Fitting a minibinder to the sheet of an AsnC-family regulator

An exposed beta sheet poses a mixed chemical problem: its edge offers backbone hydrogen bonds, its face carries nonpolar side chains, and charged groups lie around its rim. The sheet here belongs to a putative AsnC-family transcriptional regulator from Nitrososphaerota, and the sequence shown may be one domain of that protein. All structures are predicted, and every outcome is computed from them rather than measured.

Target sequence: MTKAFVLINTDSGLEKLVHEEIKSLNGVKAVYDLYGEYDLMVVIEQDTDKDVAEVVSWELRKVKGIRSTNTMVVAK

Starting binder: GPAARVREDGEPFNRNIRISIAPRDEARWLREAIPNLRAKIARGESARRLVLNPGVSVENLNEDGELTPRTQHAVLPILQALLAEQ

The two are predicted to dock like this:
Amino acid sequence: MTKAFVLINTDSGLEKLVHEEIKSLNGVKAVYDLYGEYDLMVVIEQDTDKDVAEVVSWELRKVKGIRSTNTMVVAK
Amino acid sequence: GPAARVREDGEPFNRNIRISIAPRDEARWLREAIPNLRAKIARGESARRLVLNPGVSVENLNEDGELTPRTQHAVLPILQALLAEQ
Repeated sequence: MTKAFVLINTDSGLEKLVHEEIKSLNGVKAVYDLYGEYDLMVVIEQDTDKDVAEVVSWELRKVKGIRSTNTMVVAK
Repeated sequence: GPAARVREDGEPFNRNIRISIAPRDEARWLREAIPNLRAKIARGESARRLVLNPGVSVENLNEDGELTPRTQHAVLPILQALLAEQ
């Protein structure tokens, strides 16, 4: 089980649309609205690091309105 | 596609930031880590690795990488979310 957090900035005005689209993706456990440097925080939980990488590289790429991402992996 | 173009400004698969958490006493360590990180941010501390307490650290795994102020600010909501899961 691997957990990662993806910090996202969206195009201006698209925060709600991007949030709802990401919320529906496979592998996404939760999406939070943020105040500050990033617009959204996406929680990804998958069996392996490779599966986390596939959600980030494949599923998130389908979403229009994402300007940038930064992924942080939690190790225990 | 449009998603690929959106990622030109950043590193879409930057997995070089690692948050390490001790498996025992996780809730205590997370609870204590949050004010320690806020203090480091307030002092303008920057490093390749930030040790928040014996149970929580954050590291840029790149040899020359540092934890930017932007990254340090982003770690706060992550620690809060992890604590909330306890």

In the starting model, the binder's first strand pairs with target Val73 and Ala75. Its second helix lies across target Phe5, Leu7, Tyr38 and Met72, and its first helix reaches target Lys76. Each variant adds one mutation to the running best and is compared with it.

What happens when His73Arg places a longer, positively charged side chain in the binder's second helix?

Prediction: The variant ranks better than the start and becomes the running best. Histidine only grazes target Glu37, whereas arginine lies against it and forms a salt bridge. Binder Arg70 also gains a salt bridge to Glu37 and a hydrogen bond to target Asn9. These polar contacts may contribute, although this comparison cannot show that they are required.

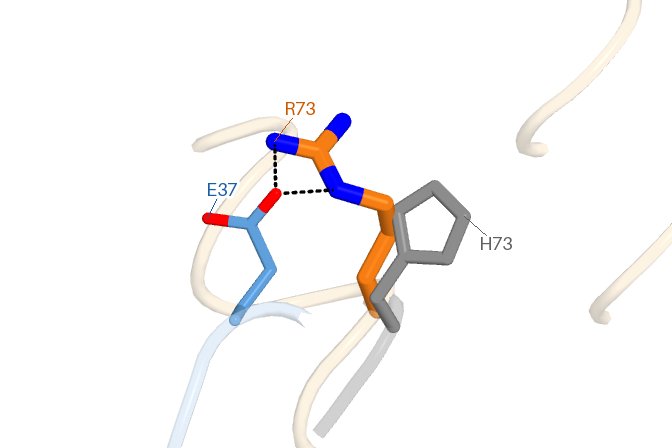
His73Arg is shown with the old side chain in gray, the new one in orange and target Glu37 in blue. Dashes in these pictures mark polar contacts in a single prediction; the discussion ignores those that don't recur across predictions.

How does Arg15Lys, an exchange of positive residues in the binder's first strand, affect the ranking?

Prediction: The ranking is about the same, so Arg15 stays. Arginine makes only glancing contact with target Asp49 and Val73, and lysine finds no lasting partner. The side chain probably has little to lose in this pose.

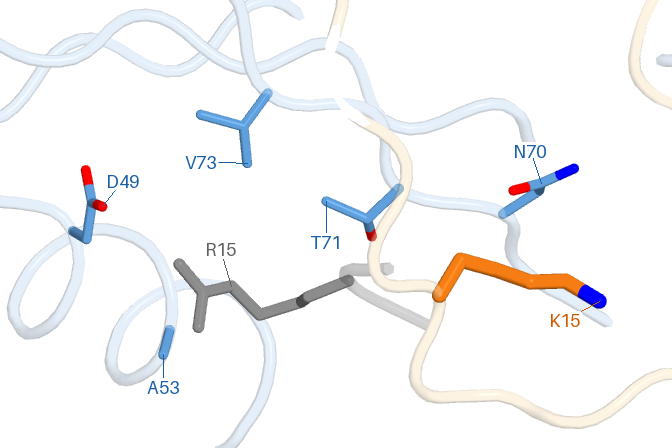
Arg15Lys is shown with target Asp49, Ala53, Asn70, Thr71 and Val73.

What follows from Pro77Ile, within the binder's second helix?

Prediction: Predicted affinity is higher, and the mutation is carried forward. Proline rests against target Leu34, while isoleucine meets target Leu7 and Tyr38. The binder shifts, and its Arg15 and Ile17 gain backbone hydrogen bonds to target Thr71. Isoleucine supplies more nonpolar surface and the backbone NH that proline lacks, so packing, helix geometry and longer strand pairing could all play a part.

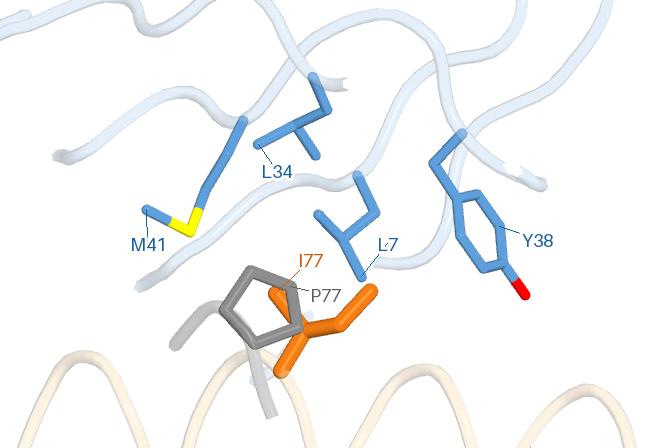
Pro77Ile is shown with target Leu7, Leu34, Tyr38 and Met41.

Where does Ala74Ile, which enlarges a nonpolar residue in the same helix, rank?

Prediction: It scores far below the running best and is dropped. Alanine touches target Tyr38, and isoleucine reaches target Leu7 and Met72 as well. However, the binder moves, and its strand loses the backbone bonds to target Thr71. The added bulk probably prevents the helix and strand from seating well together.

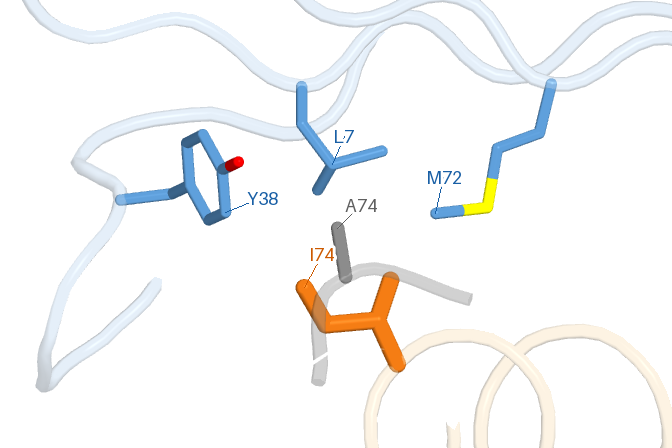
Ala74Ile is shown with target Leu7, Tyr38 and Met72.

What does Ile19Trp do by bringing an aromatic ring into the binder's first strand?

Prediction: This variant ranks far worse, and Ile19 is kept. Isoleucine lies against target Met72 while its backbone bonds to target Val73 and Ala75. Tryptophan instead contacts target Phe5 and Val74, in an altered pose that lacks those bonds and the pairing with target Thr71. The large ring appears to find room at the expense of the strand's alignment.

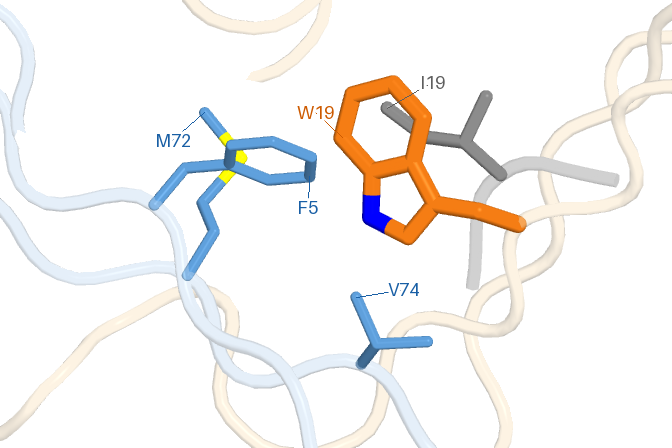
Ile19Trp is shown with target Phe5, Met72 and Val74, with the old binder overlaid on the new pose.

How does the design fare with Val75Tyr in the binder's second helix?

Prediction: Predicted affinity is much lower, so valine remains. Both side chains contact target Met72, but with tyrosine the pose changes, and binder Arg70 loses its links to target Asn9 and Glu37. Tyrosine gains no new partner and may simply be too large for this spot.

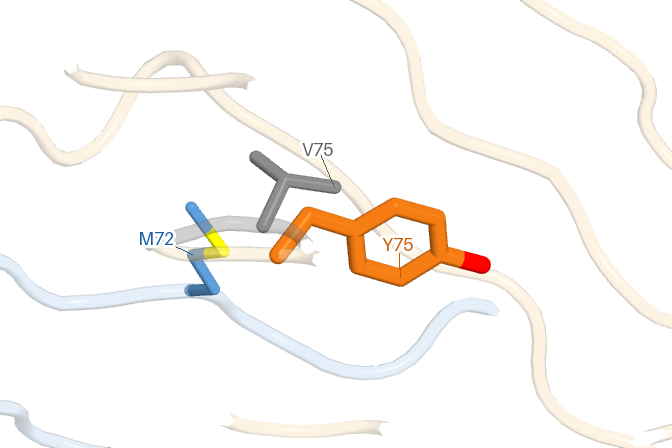
Val75Tyr is shown with target Met72.

What is the effect of Phe13Met, in the loop leading into the binder's first strand?

Prediction: The variant scores below the running best and is set aside. In the running best, phenylalanine sits against target Ser68 and makes a backbone hydrogen bond to target Thr69. Methionine touches Thr69 but lacks that bond. The rigid ring may position the loop for pairing better than a flexible chain can.

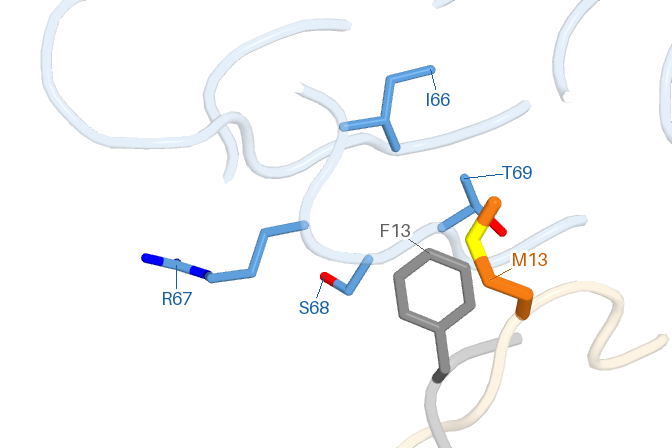
Phe13Met is shown with target Ile66, Arg67, Ser68 and Thr69.

What happens when Glu26Arg reverses a charge in the binder's first helix?

Prediction: The design ranks far worse, and Glu26 stays. Glutamate forms a salt bridge with target Lys76, whereas arginine has no stable contact with the target. Binder Arg15 also loses its backbone bond to target Thr71. Replacing an attraction to lysine with a like charge is a plausible cause.

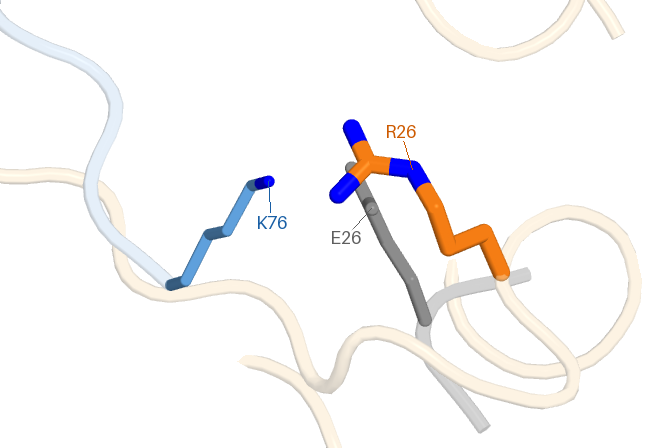
Glu26Arg is shown with target Lys76.

How does Ile21Met, farther along the binder's first strand, compare with the running best?

Prediction: Its predicted affinity is lower, so it is not carried forward. Both residues make a backbone bond to target Ala75, and methionine adds contact with target Lys76. At the strand's other end, binder Asn14 replaces Arg15 and Ile17 as the backbone partner of target Thr71. Isoleucine branches at its beta carbon, next to the backbone, a shape that suits strands and may preserve the more favorable pairing.

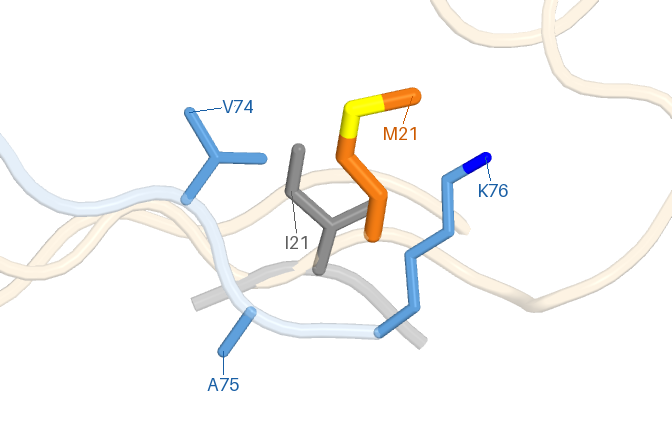
Ile21Met is shown with target Val74, Ala75 and Lys76.

What does Glu26Asp, which shortens the acidic side chain in the binder's first helix, do to the ranking?

Prediction: It ranks worse, and glutamate is retained. Aspartate still forms the salt bridge with target Lys76, but binder Arg15 loses its backbone bond to target Thr71, and binder Ile78 parts from target Met41. Reaching the lysine with a shorter chain may strain the fit elsewhere. Together with the larger drop for arginine, this suggests that both charge and length matter.

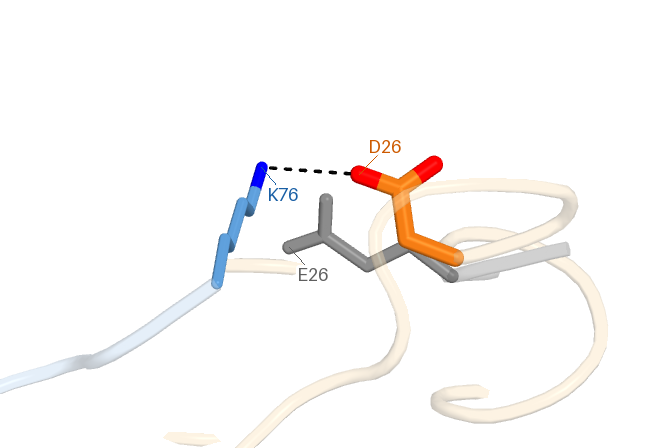
Glu26Asp is shown with target Lys76.

What comes of Ile78Leu, a swap between isomers in the binder's second helix?

Prediction: The variant scores far below the running best and is discarded. Isoleucine contacts target Phe5, Leu7, Met41 and Met72. Leucine keeps Phe5 and Met72 but exchanges the others for target Val74, while binder Ile77 also loses touch with Leu7. Since size is unchanged, the likely issue is shape: leucine branches farther from the backbone.

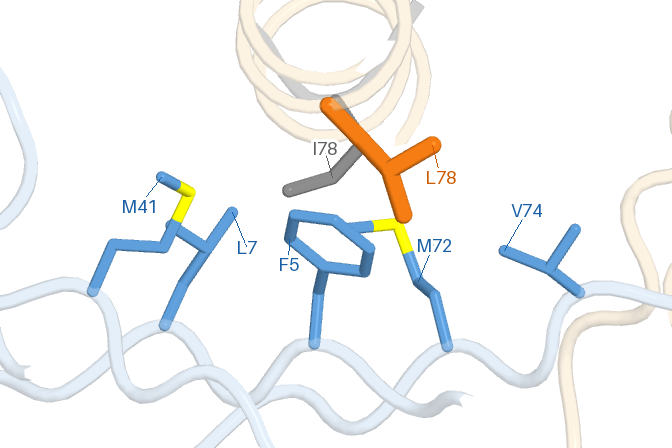
Ile78Leu is shown with target Phe5, Leu7, Met41, Met72 and Val74.

What comes of Ile78Val, which removes one carbon at that binder position?

Prediction: This variant scores above the running best and takes its place. Valine keeps target Phe5 and Met72 and gives up Leu7 and Met41, while binder Ala74 gains contact with Leu7. Leucine shows these changes too, so they do not explain the opposite outcomes. One possibility is that a compact, beta-branched residue lets the helix settle more comfortably on the sheet.

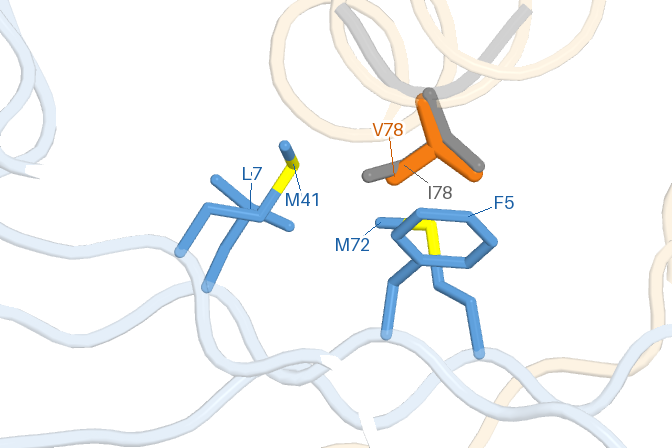
Ile78Val is shown with target Phe5, Leu7, Met41 and Met72.

How does the design respond to Arg73Pro in the binder's second helix?

Prediction: It scores about level with the running best, which keeps Arg73. Proline has no persistent target contact, so the salt bridge from this position to target Glu37 disappears, and binder Arg70 loses hydrogen bonds to target Asn9 and Tyr38. New contacts from binder Arg15 to target Asn70 and from binder Ile77 to Tyr38 may compensate. The salt bridge appears dispensable in this setting.

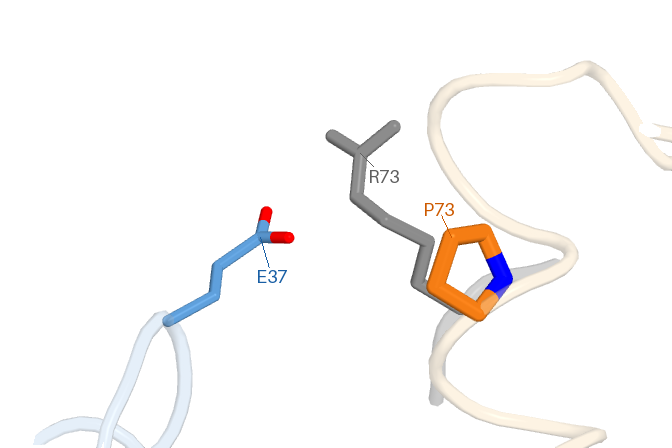
Arg73Pro is shown with target Glu37.

What is the result of Asn14Asp, which adds a negative charge early in the binder's first strand?

Prediction: Predicted affinity is essentially unchanged, and Asn14 stays. Both residues hydrogen-bond to target Thr69. Their similar shapes probably let either serve, whatever the charge.

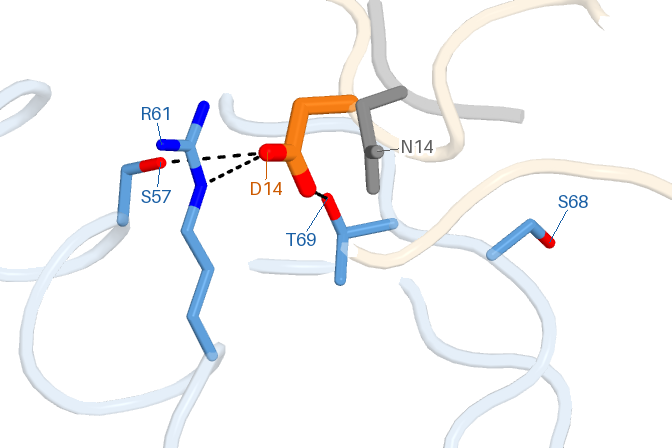
Asn14Asp is shown with target Ser57, Arg61, Ser68 and Thr69.

Where does Arg73Val, a small nonpolar substitution in the binder's second helix, leave the design?

Prediction: It ranks far worse and is not adopted. Arginine forms a salt bridge with target Glu37, but the valine variant cannot be placed reliably on the target, so its contacts cannot be read. Losing that bridge is not a sufficient explanation, because proline loses it without a clear penalty.

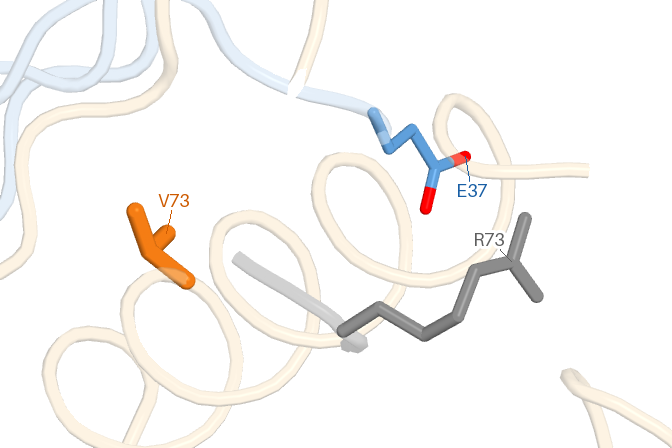
Arg73Val is shown with target Glu37, with the variant overlaid on the earlier design's pose.

What happens when Ile17Val trims a side chain in the middle of the binder's first strand?

Prediction: The two designs rank about equally, and Ile17 is retained. Either residue touches target Met72 and makes backbone bonds to target Thr71 and Val73. Both are beta-branched and nonpolar, and the extra carbon seems to matter little.

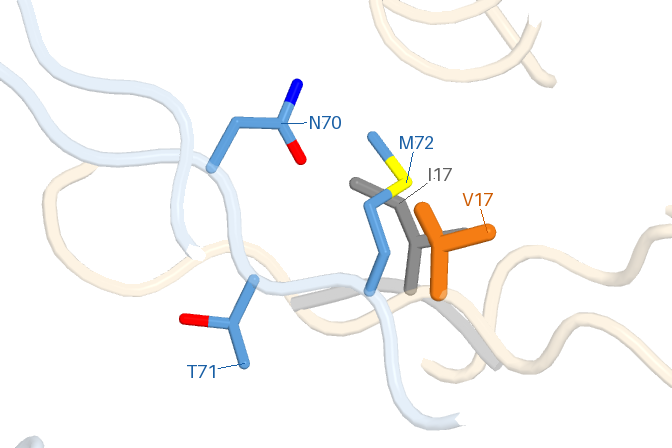
Ile17Val is shown with target Asn70, Thr71 and Met72.

How does Arg70Lys, which changes a positive group in the binder's second helix, fare?

Prediction: The ranking holds roughly steady, leaving the running best as it is. Lysine keeps arginine's hydrogen bonding to target Tyr38, but no longer packs against that residue or links to target Asn9 and Glu37. Those additional contacts seem to add little on balance.

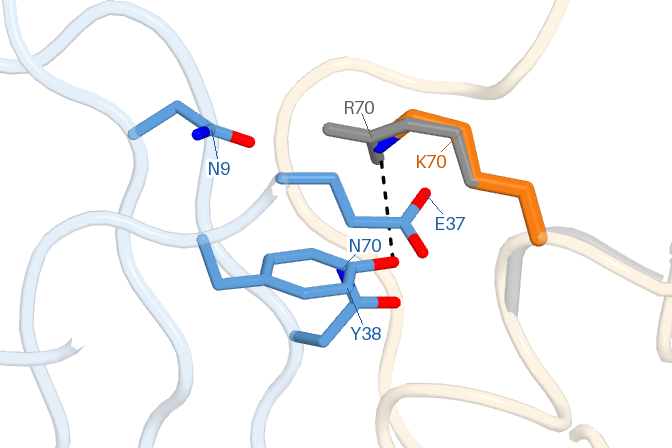
Arg70Lys is shown with target Asn9, Glu37, Tyr38 and Asn70.

The best design overall carries His73Arg, Pro77Ile and Ile78Val. It ranks far better than the start, and its interface is predicted with confidence.

Final binder: GPAARVREDGEPFNRNIRISIAPRDEARWLREAIPNLRAKIARGESARRLVLNPGVSVENLNEDGELTPRTQRAVLIVLQALLAEQ

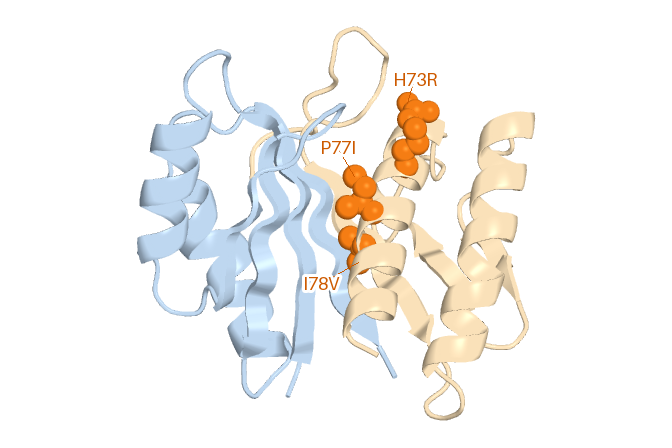
The whole final complex is shown with the target in pale blue, the binder in pale orange and the side chains that differ from the start as orange spheres.

Against this target, the predictions favor a binder whose backbone pairs along target Thr69, Thr71, Val73 and Ala75. On the binder, that means phenylalanine over methionine at 13, isoleucine or valine at 17, and isoleucine at 19 and 21. Positions 14 and 15 tolerate the similar residues tried there.

On the sheet's face, they favor nonpolar side chains of modest size: binder Ala74 and Ile77 over target Leu7, binder Val75 against target Met72, and binder Val78 against target Phe5 and Met72. At the rim, they favor glutamate at binder position 26 for target Lys76, and arginine or lysine at 70 for target Tyr38. Binder Arg73 suits target Glu37, although proline ranks similarly.

The predictions argue against extra bulk at binder positions 19, 74 and 75, methionine at 21, a shorter acid or a positive charge at 26, valine at 73, proline at 77 and leucine at 78. Above all, they favor side chains that let the helix sit on the sheet while the strand stays fully paired.